# Substitutions in an antibody Fv against a Shewanella DUF4156 protein

The target is a DUF4156 domain-containing protein from Shewanella.

Target sequence: MLLALVGLSACASNEPVLQSRINEAYDFEVTHCDSFAMVTGMGAGNAPLRAAKESAKTQGESLQGSHIVWLQEDQFDHGNRARVIAIVYKCLQ

Starting Fv, numbered sequentially along each chain: VH: QVQLVQSGAEVKKPGASVKVSCKAFGYTFTSFVMHWVRQAPGQGLEWVGWIHPADGYANYAQKFQGRVTMTRDTSISTAYMELSRLRSDDTAVYYCARDEEHAPTPGIWGQGTMVTVSS VL: DIQMTQSPSSVSASVGDRVTIACRASESIFVLLNWYQQRPGKAPQLLIYAAHFLHSGVPSRFSGSGSGTDFTLTINSLQPEDFATYYCQQQYSLHYTFGGGTKLEIK

Computed backbone of the complex, before any changes:
């Protein structure tokens, strides 16, 4: 039973998983962490702000960040595009 | 390694146009905004604009609106900046730049392309 | 476009001095201001992002402060390698702008 669940997870691992591992936080939640990067996410399409945030989270994860704090969110081009600016933190040193 | 390689120096007459190229290496070209920044000899940095290579959407500084066009060719990971109706005060080194590795601001720079505008 | 005004345009100082460089935006940019160092013949390098945070590898003698329209870069105990030109740059707008620069010269 446990092996079947592990086997199903291994088979499903061939499919893309569009999840961010970086945690969204407010600035007061990261006061004991070291900031180390700023990222900008850009998005377009049906949910441009969501796409922009996913882009920023992906960048933060590639930099091995643990937490991301949003500084600014913009929509432009008649609402078809978005930009987000965030600070990426390393917590848990 | 991330690298940006620009086209060679240009000498132009006033009224002409120039097109500078910037070929990207070592990263996913369509995932990052590309900036163009210029620096006249002995002068400060001046942001010209940015292009998002995925779809070619560009924003230009107000000063250059109507004279600059930024394009890209994603099949060869190359960005372009074209500046028209050149004047002598357009003489500058023109840089392409991708965001710094740890900040979304011009930080990974090409070697620069000197554009000289003289009669 | 948002105008960025730096002052002074140049400053002479000695090794060990404390130097403060100002940057003013023509409208509020929140904390979305960056500081760059440019040594002669080199591309600019990021020092401080979001007004306050040191970029990786930047010595702790550098610090930034401010929000809204008024910002400062402070260098405590100047070192020989700090003689360079410093630029502020805003990214609050989609149209980025740099300040005019402050040249820091050895006295």
């Amino acid at each position: 039973m446990l092996l079947a669940l592990v086997g199903l997870s291994a088979c499903a691992s061939n499919e893309p998983v569009l999840q961010s591992r970086i945690n969204e936080a407010y600035d007061f939640e990261v006061t004991h962490c070291d900031s180390f990067a700023m990222v900008t996410g850009m998005g377009a399409g049906n949910a441009p702000l969501r796409a922009a945030k996913e882009s920023a989270k992906t960048q933060g994860e590639s930099l091995q960040g643990s937490h991301i704090v949003w500084l600014q969110e913009d929509q432009f081009d008649h609402g078809n595009r978005a930009r987000v600016i965030a600070i990426v933190y390393k917590c848990l040193q | 390694q991330v690298q940006l390689v620009q086209s060679g120096a240009e000498v132009k007459k006033p009224g002409a146009s120039v097109k500078v190229s910037c070929k990207a290496f070592g990263y996913t070209f369509t995932s990052f905004v590309m900036h163009w920044v210029r620096q006249a000899p002995g002068q400060g940095l001046e942001w010209v604009g940015w292009i998002h290579p995925a779809d070619g959407y560009a924003n230009y500084a107000q000063k250059f609106q109507g004279r600059v066009t930024m394009t890209r060719d994603t099949s060869i990971s190359t960005a372009y900046m074209e500046l028209s109706r050149l004047r002598s005060d357009d003489t500058a080194v023109y840089y392409c730049a991708r965001d710094e590795e740890h900040a979304p601001t011009p930080g990974i720079w090409g070697q620069g392309t000197m554009v000289t505008v003289s009669s | 476009d948002i105008q960025m005004t730096q002052s002074p345009s140049s400053v002479s100082a000695s090794v060990g001095d404390r130097v403060t460089i100002a940057c003013r935006a023509s409208e509020s940019i929140f904390v979305l201001l960056n500081w760059y160092q440019q040594r002669p013949g080199k591309a600019p390098q990021l020092l401080i992002y979001a007004a306050h945070f040191l970029h990786s590898g930047v010595p702790s003698r550098f610090s930034g402060s401010g929000s809204g329209t008024d910002f400062t870069l402070t260098i405590n105990s100047l070192q020989p390698e700090d003689f360079a030109t410093y630029y502020c740059q805003q990214q609050y707008s989609l149209h980025y702008t740099f300040g005019g620069g402050t040249k820091l010269e050895i006295k």

Every structure and outcome here comes from a computational prediction, and none has been measured.

## Trial 1: VH His102Asn

VH His102Asn, in CDR-H3, leaves computed binding about the same. The histidine makes a backbone-to-backbone hydrogen bond with target Met38 and rests against target Leu63. Asparagine keeps the bond, which needs no particular side chain, but loses the Leu63 contact, suggesting that this contact contributes little. The starting Fv remains the working design.

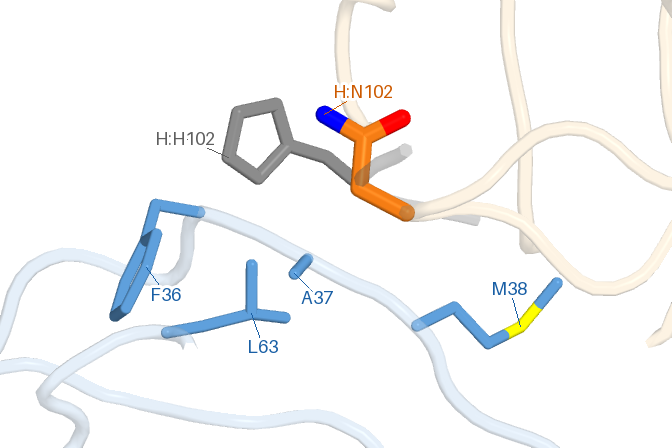
VH His102Asn, with the old side chain in gray, the new one in orange, and target Phe36, Ala37, Met38 and Leu63 in blue. Each close-up shows one of several predicted models, with close polar atoms joined by dashes; only those that persist from model to model count as bonds in the text.

## Trial 2: VH Glu100Leu and VL Phe30Ser

With VH Glu100Leu in CDR-H3 and VL Phe30Ser in CDR-L1, the Fv is predicted to bind better. Neither glutamate nor leucine at VH 100 has a stable contact with the target, and serine gives up the phenylalanine's marginal contact with target Leu71. VL Val31 now settles against Leu71, while VL Tyr92 loses a backbone hydrogen bond to target Gln72.

Removing a charge or a bulky ring may help the loops seat themselves, but the two effects cannot be separated. Both substitutions enter the working design.

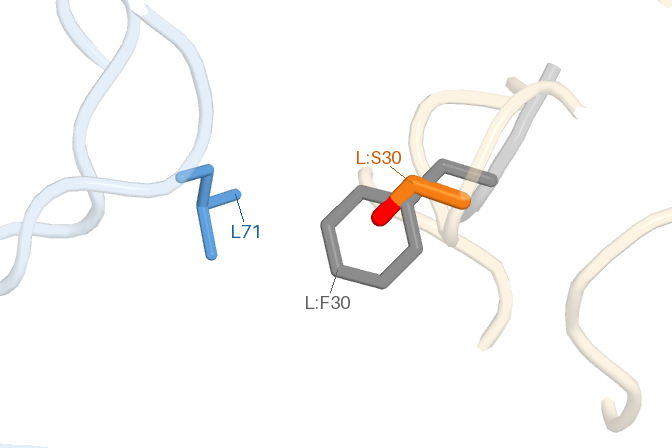
VL Phe30Ser beside target Leu71.

## Trial 3: VH Ala103Phe

The predicted effect of VH Ala103Phe, in CDR-H3, is negative. Alanine only grazes target Met38, whereas phenylalanine lies against target Ala37. Other contacts disappear: VL Tyr49 leaves Ala37, VH Pro104 leaves target Val39, and VL Phe53 leaves target Ile87. The ring seems to make room for itself at its neighbors' expense, and the working design keeps alanine.

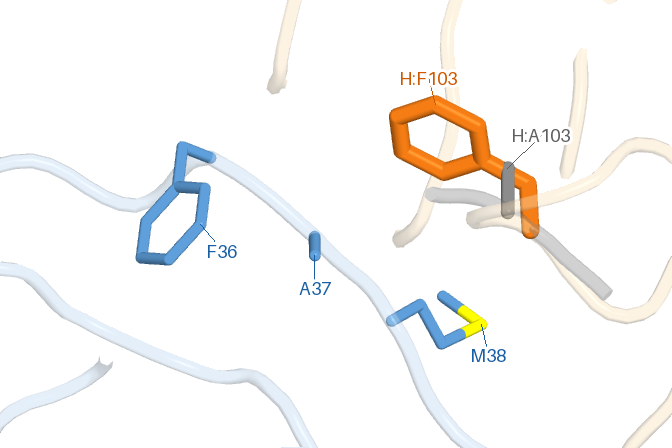
VH Ala103Phe with target Phe36, Ala37 and Met38.

## Trial 4: VL Leu32Phe

Computed binding goes down sharply with VL Leu32Phe, in CDR-L1. Leucine nestles among target Leu71, Gln72 and Ile85. The variant cannot be placed reliably on the target, so its contacts are unknown. Both residues are hydrophobic, but a rigid ring may not fit a space that suits a smaller, branched side chain. Leucine stays.

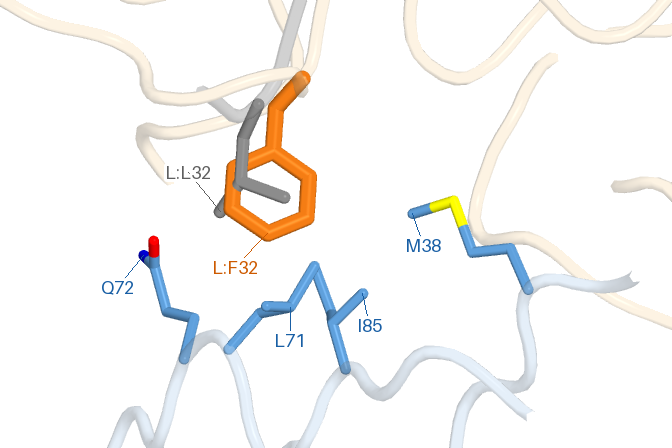
VL Leu32Phe with target Met38, Leu71, Gln72 and Ile85.

## Trial 5: VL Ala50Val and VL Leu94Trp

The variant combining VL Ala50Val in CDR-L2 with VL Leu94Trp in CDR-L3 is predicted to bind far worse. Alanine skims target Met38 and Ile87, and valine sits more firmly on Met38. Tryptophan keeps the leucine's contact with target Phe76 but exchanges target Arg83 for Asp74.

The changes spread. VH Pro104 shifts from target Val39 to Ile85, VH His102 loses its bond with Met38, and VL Val31 leaves target Leu71, although VL Tyr92 gains a hydrogen bond to target Gln72. Added bulk probably disturbs the fit, but neither substitution can be blamed individually. Both are dropped.

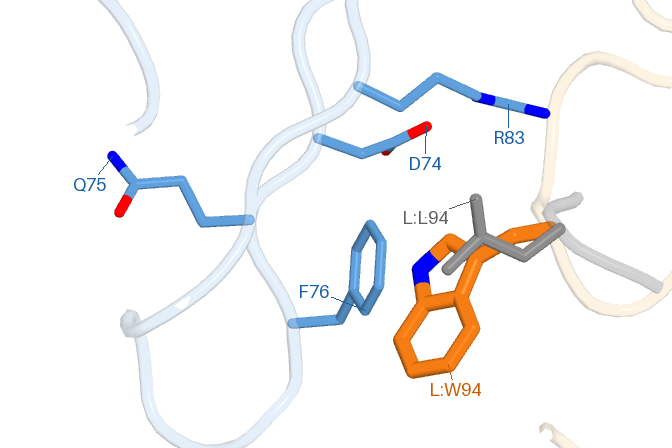
VL Leu94Trp with target Asp74, Gln75, Phe76 and Arg83.

## Trial 6: VH Tyr57Arg and VL Leu94Asn

Together, VH Tyr57Arg in CDR-H2 and VL Leu94Asn in CDR-L3 have a strongly negative predicted effect. In the working design, the tyrosine lies against target Phe76, Asp77 and Arg81, and the leucine against target Phe76 and Arg83. The variant has no dependable bound structure for comparison.

Plausibly, the polar replacements deprive Phe76 of its nonpolar partners, and the new arginine may also repel Arg81. Their separate shares are unknown, and neither is kept.

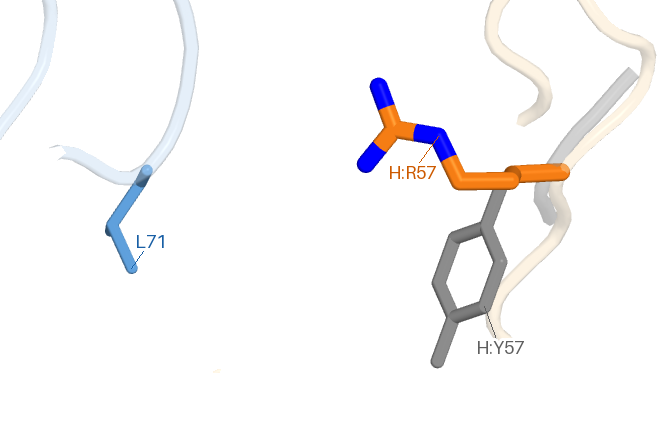
VH Tyr57Arg with target Leu71, shown with the previous Fv superimposed on the variant's pose.

## Trial 7: VH His52Ile

VH His52Ile, in CDR-H2, makes computed binding go up. Both side chains rest on target Met42, and the only contact change is that VL Tyr49 leaves target Ala37, so the contacts alone do not explain the gain. A reasonable inference is that nonpolar isoleucine suits methionine's hydrophobic side chain better than a polar imidazole does. Isoleucine joins the working design.

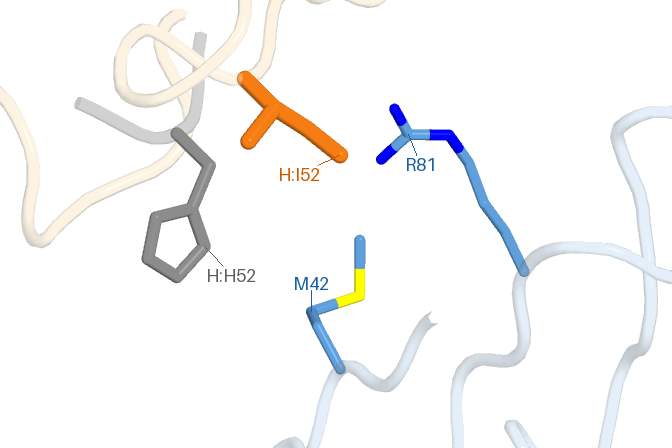
VH His52Ile with target Met42 and Arg81.

## Trial 8: VH His102Gln

The predicted effect of VH His102Gln is neutral. Glutamine reproduces both the backbone bond with target Met38 and the contact with target Leu63, and VL Tyr92 gains a hydrogen bond to target Gln72. Taken with the asparagine variant, this suggests that the position works largely through its main chain and accepts several polar residues. Histidine is retained.

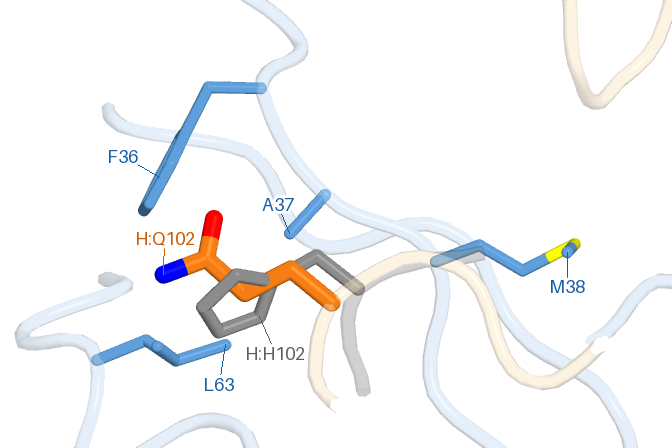
VH His102Gln with target Phe36, Ala37, Met38 and Leu63.

## Trial 9: VL Val31Met

With VL Val31Met, in CDR-L1, the Fv is predicted to bind about as well as the working design. Methionine leans on target Leu71 just as valine does, and its extra length finds no new partner. VH His102 loses its backbone bond with target Met38 at no evident cost, so that particular bond appears dispensable. Valine stays.

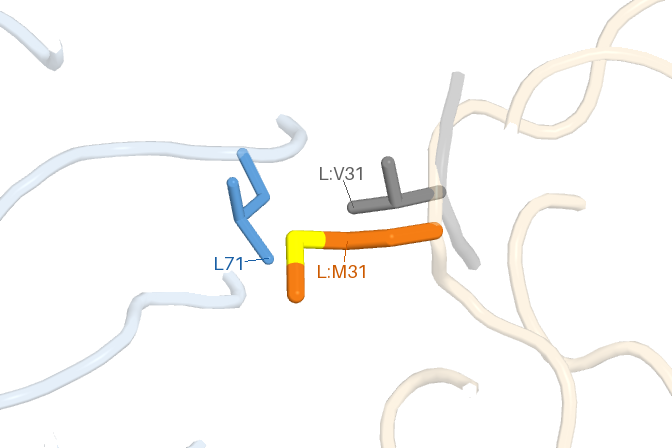
VL Val31Met beside target Leu71.

## Trial 10: VL Tyr49Phe

Computed binding holds steady with VL Tyr49Phe, a framework substitution next to CDR-L2. In the starting Fv, the tyrosine hydrogen-bonds to target Ser35 and the backbone of target Phe36 and Ala37, but in the working design it simply lies against target Met38. Phenylalanine does the same, which implies that the hydroxyl now adds little. The substitution is not adopted.

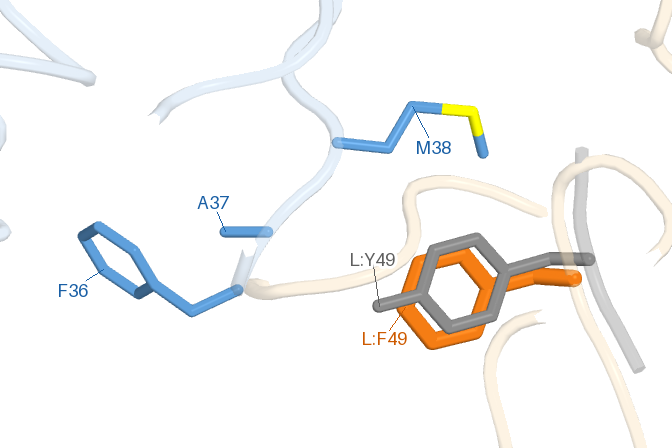
VL Tyr49Phe with target Phe36, Ala37 and Met38.

## Trial 11: VL Ala50Ile

VL Ala50Ile, in CDR-L2, has no clear predicted effect. Isoleucine turns alanine's glancing contacts with target Met38 and Ile87 into close ones. VH His102 moves its backbone bonding from Met38 to target Thr40 and gains a hydrogen bond to target Gln59, while VH Pro104 leaves target Val39 and VL Phe53 leaves Ile87.

The gains and losses may cancel, and alanine is kept. Tolerance of isoleucine here casts suspicion on the tryptophan in trial 5, though valine itself is not tested alone.

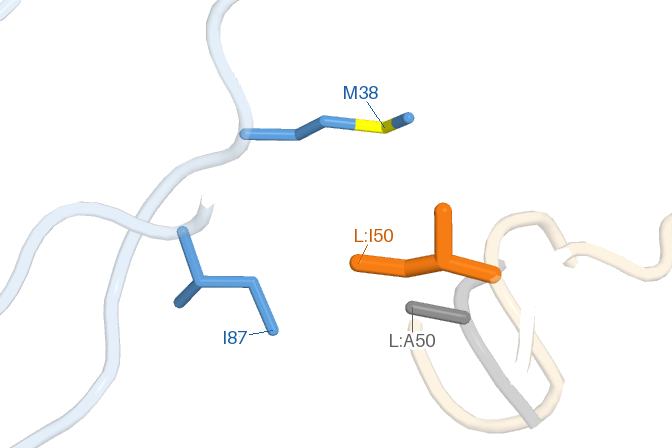
VL Ala50Ile with target Met38 and Ile87.

## Trial 12: VL Tyr49Trp

The framework substitution VL Tyr49Trp leaves computed binding essentially unchanged. The broader indole extends the tyrosine's contact with target Met38 to target Phe36 and Ala37, but VL Phe53 loses target Ile87. This position seems to accept tyrosine, phenylalanine and tryptophan about equally, and the working design keeps tyrosine.

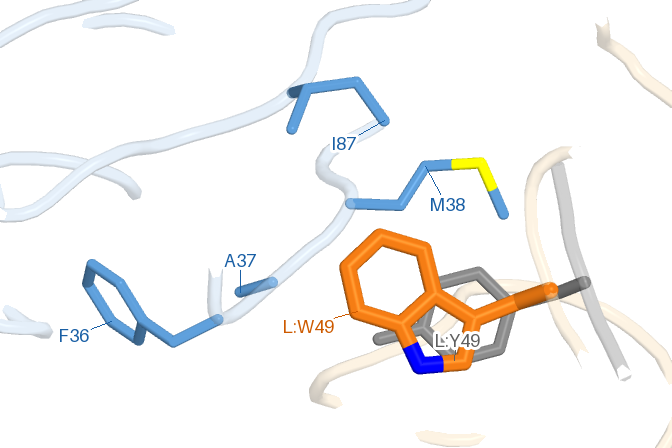
VL Tyr49Trp with target Phe36, Ala37, Met38 and Ile87.

## Trial 13: VL Ser93Phe

An Fv carrying VL Ser93Phe, in CDR-L3, is predicted to bind neither better nor worse. Serine only brushes target Arg83, and the much larger phenylalanine does no more, although VL Tyr49 regains target Ala37. The side chain probably points away from the interface, where added hydrophobic surface has little to bury against. Serine remains.

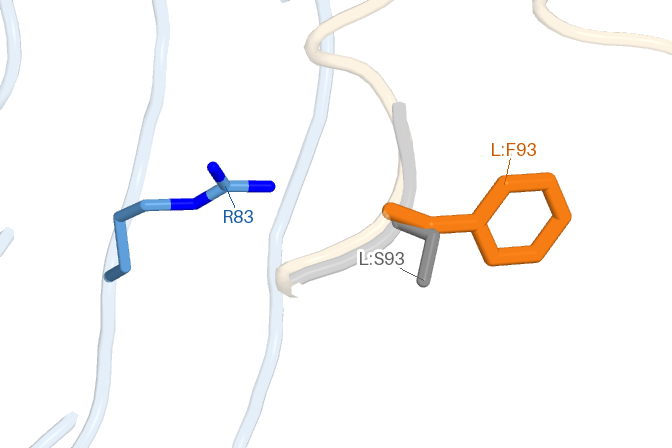
VL Ser93Phe beside target Arg83.

## Trial 14: VL Leu32Tyr

For VL Leu32Tyr, in CDR-L1, the predicted effect is strongly negative. Tyrosine meets the same target residues as leucine: Leu71, Gln72 and Ile85. Around it, VL Val31 loses Leu71 and VL Phe53 loses target Ile87, while VL Ala50 closes on target Met38. Since phenylalanine also fares very badly, the likely problem is the size and shape of the ring. Leucine is retained.

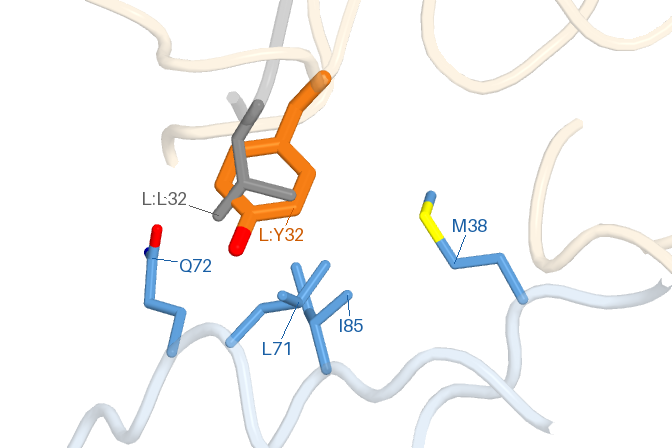
VL Leu32Tyr with target Met38, Leu71, Gln72 and Ile85.

## Trial 15: VL Gln91Glu

Computed binding goes up with VL Gln91Glu, in CDR-L3. Both residues hydrogen-bond to target Arg83 through their backbone. Glutamate adds a negative charge with little change in shape and may attract the arginine, although no salt bridge appears.

CDR-H3 also rearranges, which may contribute. VH His102 transfers its backbone bond from target Met38 to Thr40, meets target Val39 and hydrogen-bonds to target Gln59, while VH Pro104 leaves Met38 and Val39. A similar shift brings no net gain in trial 11, which makes charge the more appealing explanation. Glutamate enters the working design.

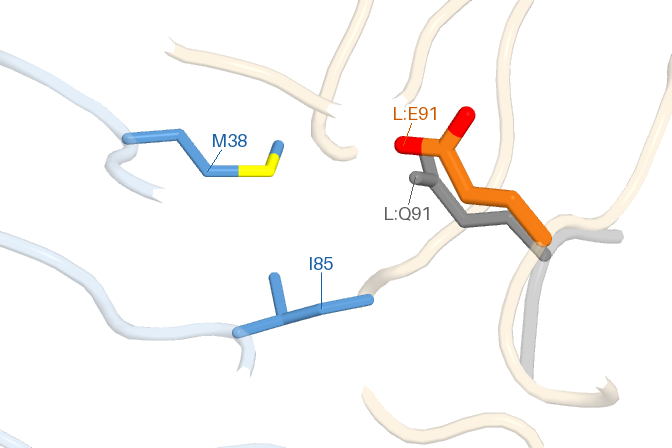
VL Gln91Glu with target Met38 and Ile85.

## The resulting design

The best design overall carries VH His52Ile, VH Glu100Leu, VL Phe30Ser and VL Gln91Glu. It is predicted to bind far better than the starting Fv, and its interface is modelled with confidence.

Final sequence: VH: QVQLVQSGAEVKKPGASVKVSCKAFGYTFTSFVMHWVRQAPGQGLEWVGWIIPADGYANYAQKFQGRVTMTRDTSISTAYMELSRLRSDDTAVYYCARDLEHAPTPGIWGQGTMVTVSS VL: DIQMTQSPSSVSASVGDRVTIACRASESISVLLNWYQQRPGKAPQLLIYAAHFLHSGVPSRFSGSGSGTDFTLTINSLQPEDFATYYCQQEYSLHYTFGGGTKLEIK

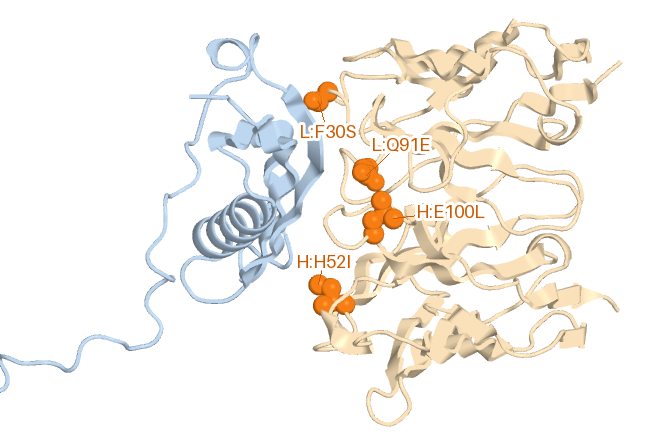
The whole final complex, with the target in pale blue, the Fv in pale orange and the side chains that differ from the start as orange spheres.

## What the target wants from a binder

The predictions favor nonpolar side chains of fitting size against the target's strands. VL Leu32 suits target Leu71 and Ile85, VH Trp50 and Ile52 cover target Met42, and VH Trp50, VH Tyr57 and VL Leu94 surround target Phe76. Near target Met38, they accept any of the tested aromatics at VL 49 and alanine or isoleucine at VL 50, but prefer alanine to phenylalanine at VH 103.

They also favor acidic and hydrogen-bonding partners for the target's arginines: VH Asp55 forms a salt bridge with target Arg81, and VL Glu91, Tyr92 and Tyr96 hydrogen-bond to target Arg83. VH 102 pairs with the target's backbone and tolerates histidine, asparagine or glutamine.

The changes to avoid are aromatic rings at VL 32, a bulky ring at VH 103, and the tested pairs that replace VL Leu94. Extra bulk alone brings no predicted gain, and often costs neighboring residues their contacts.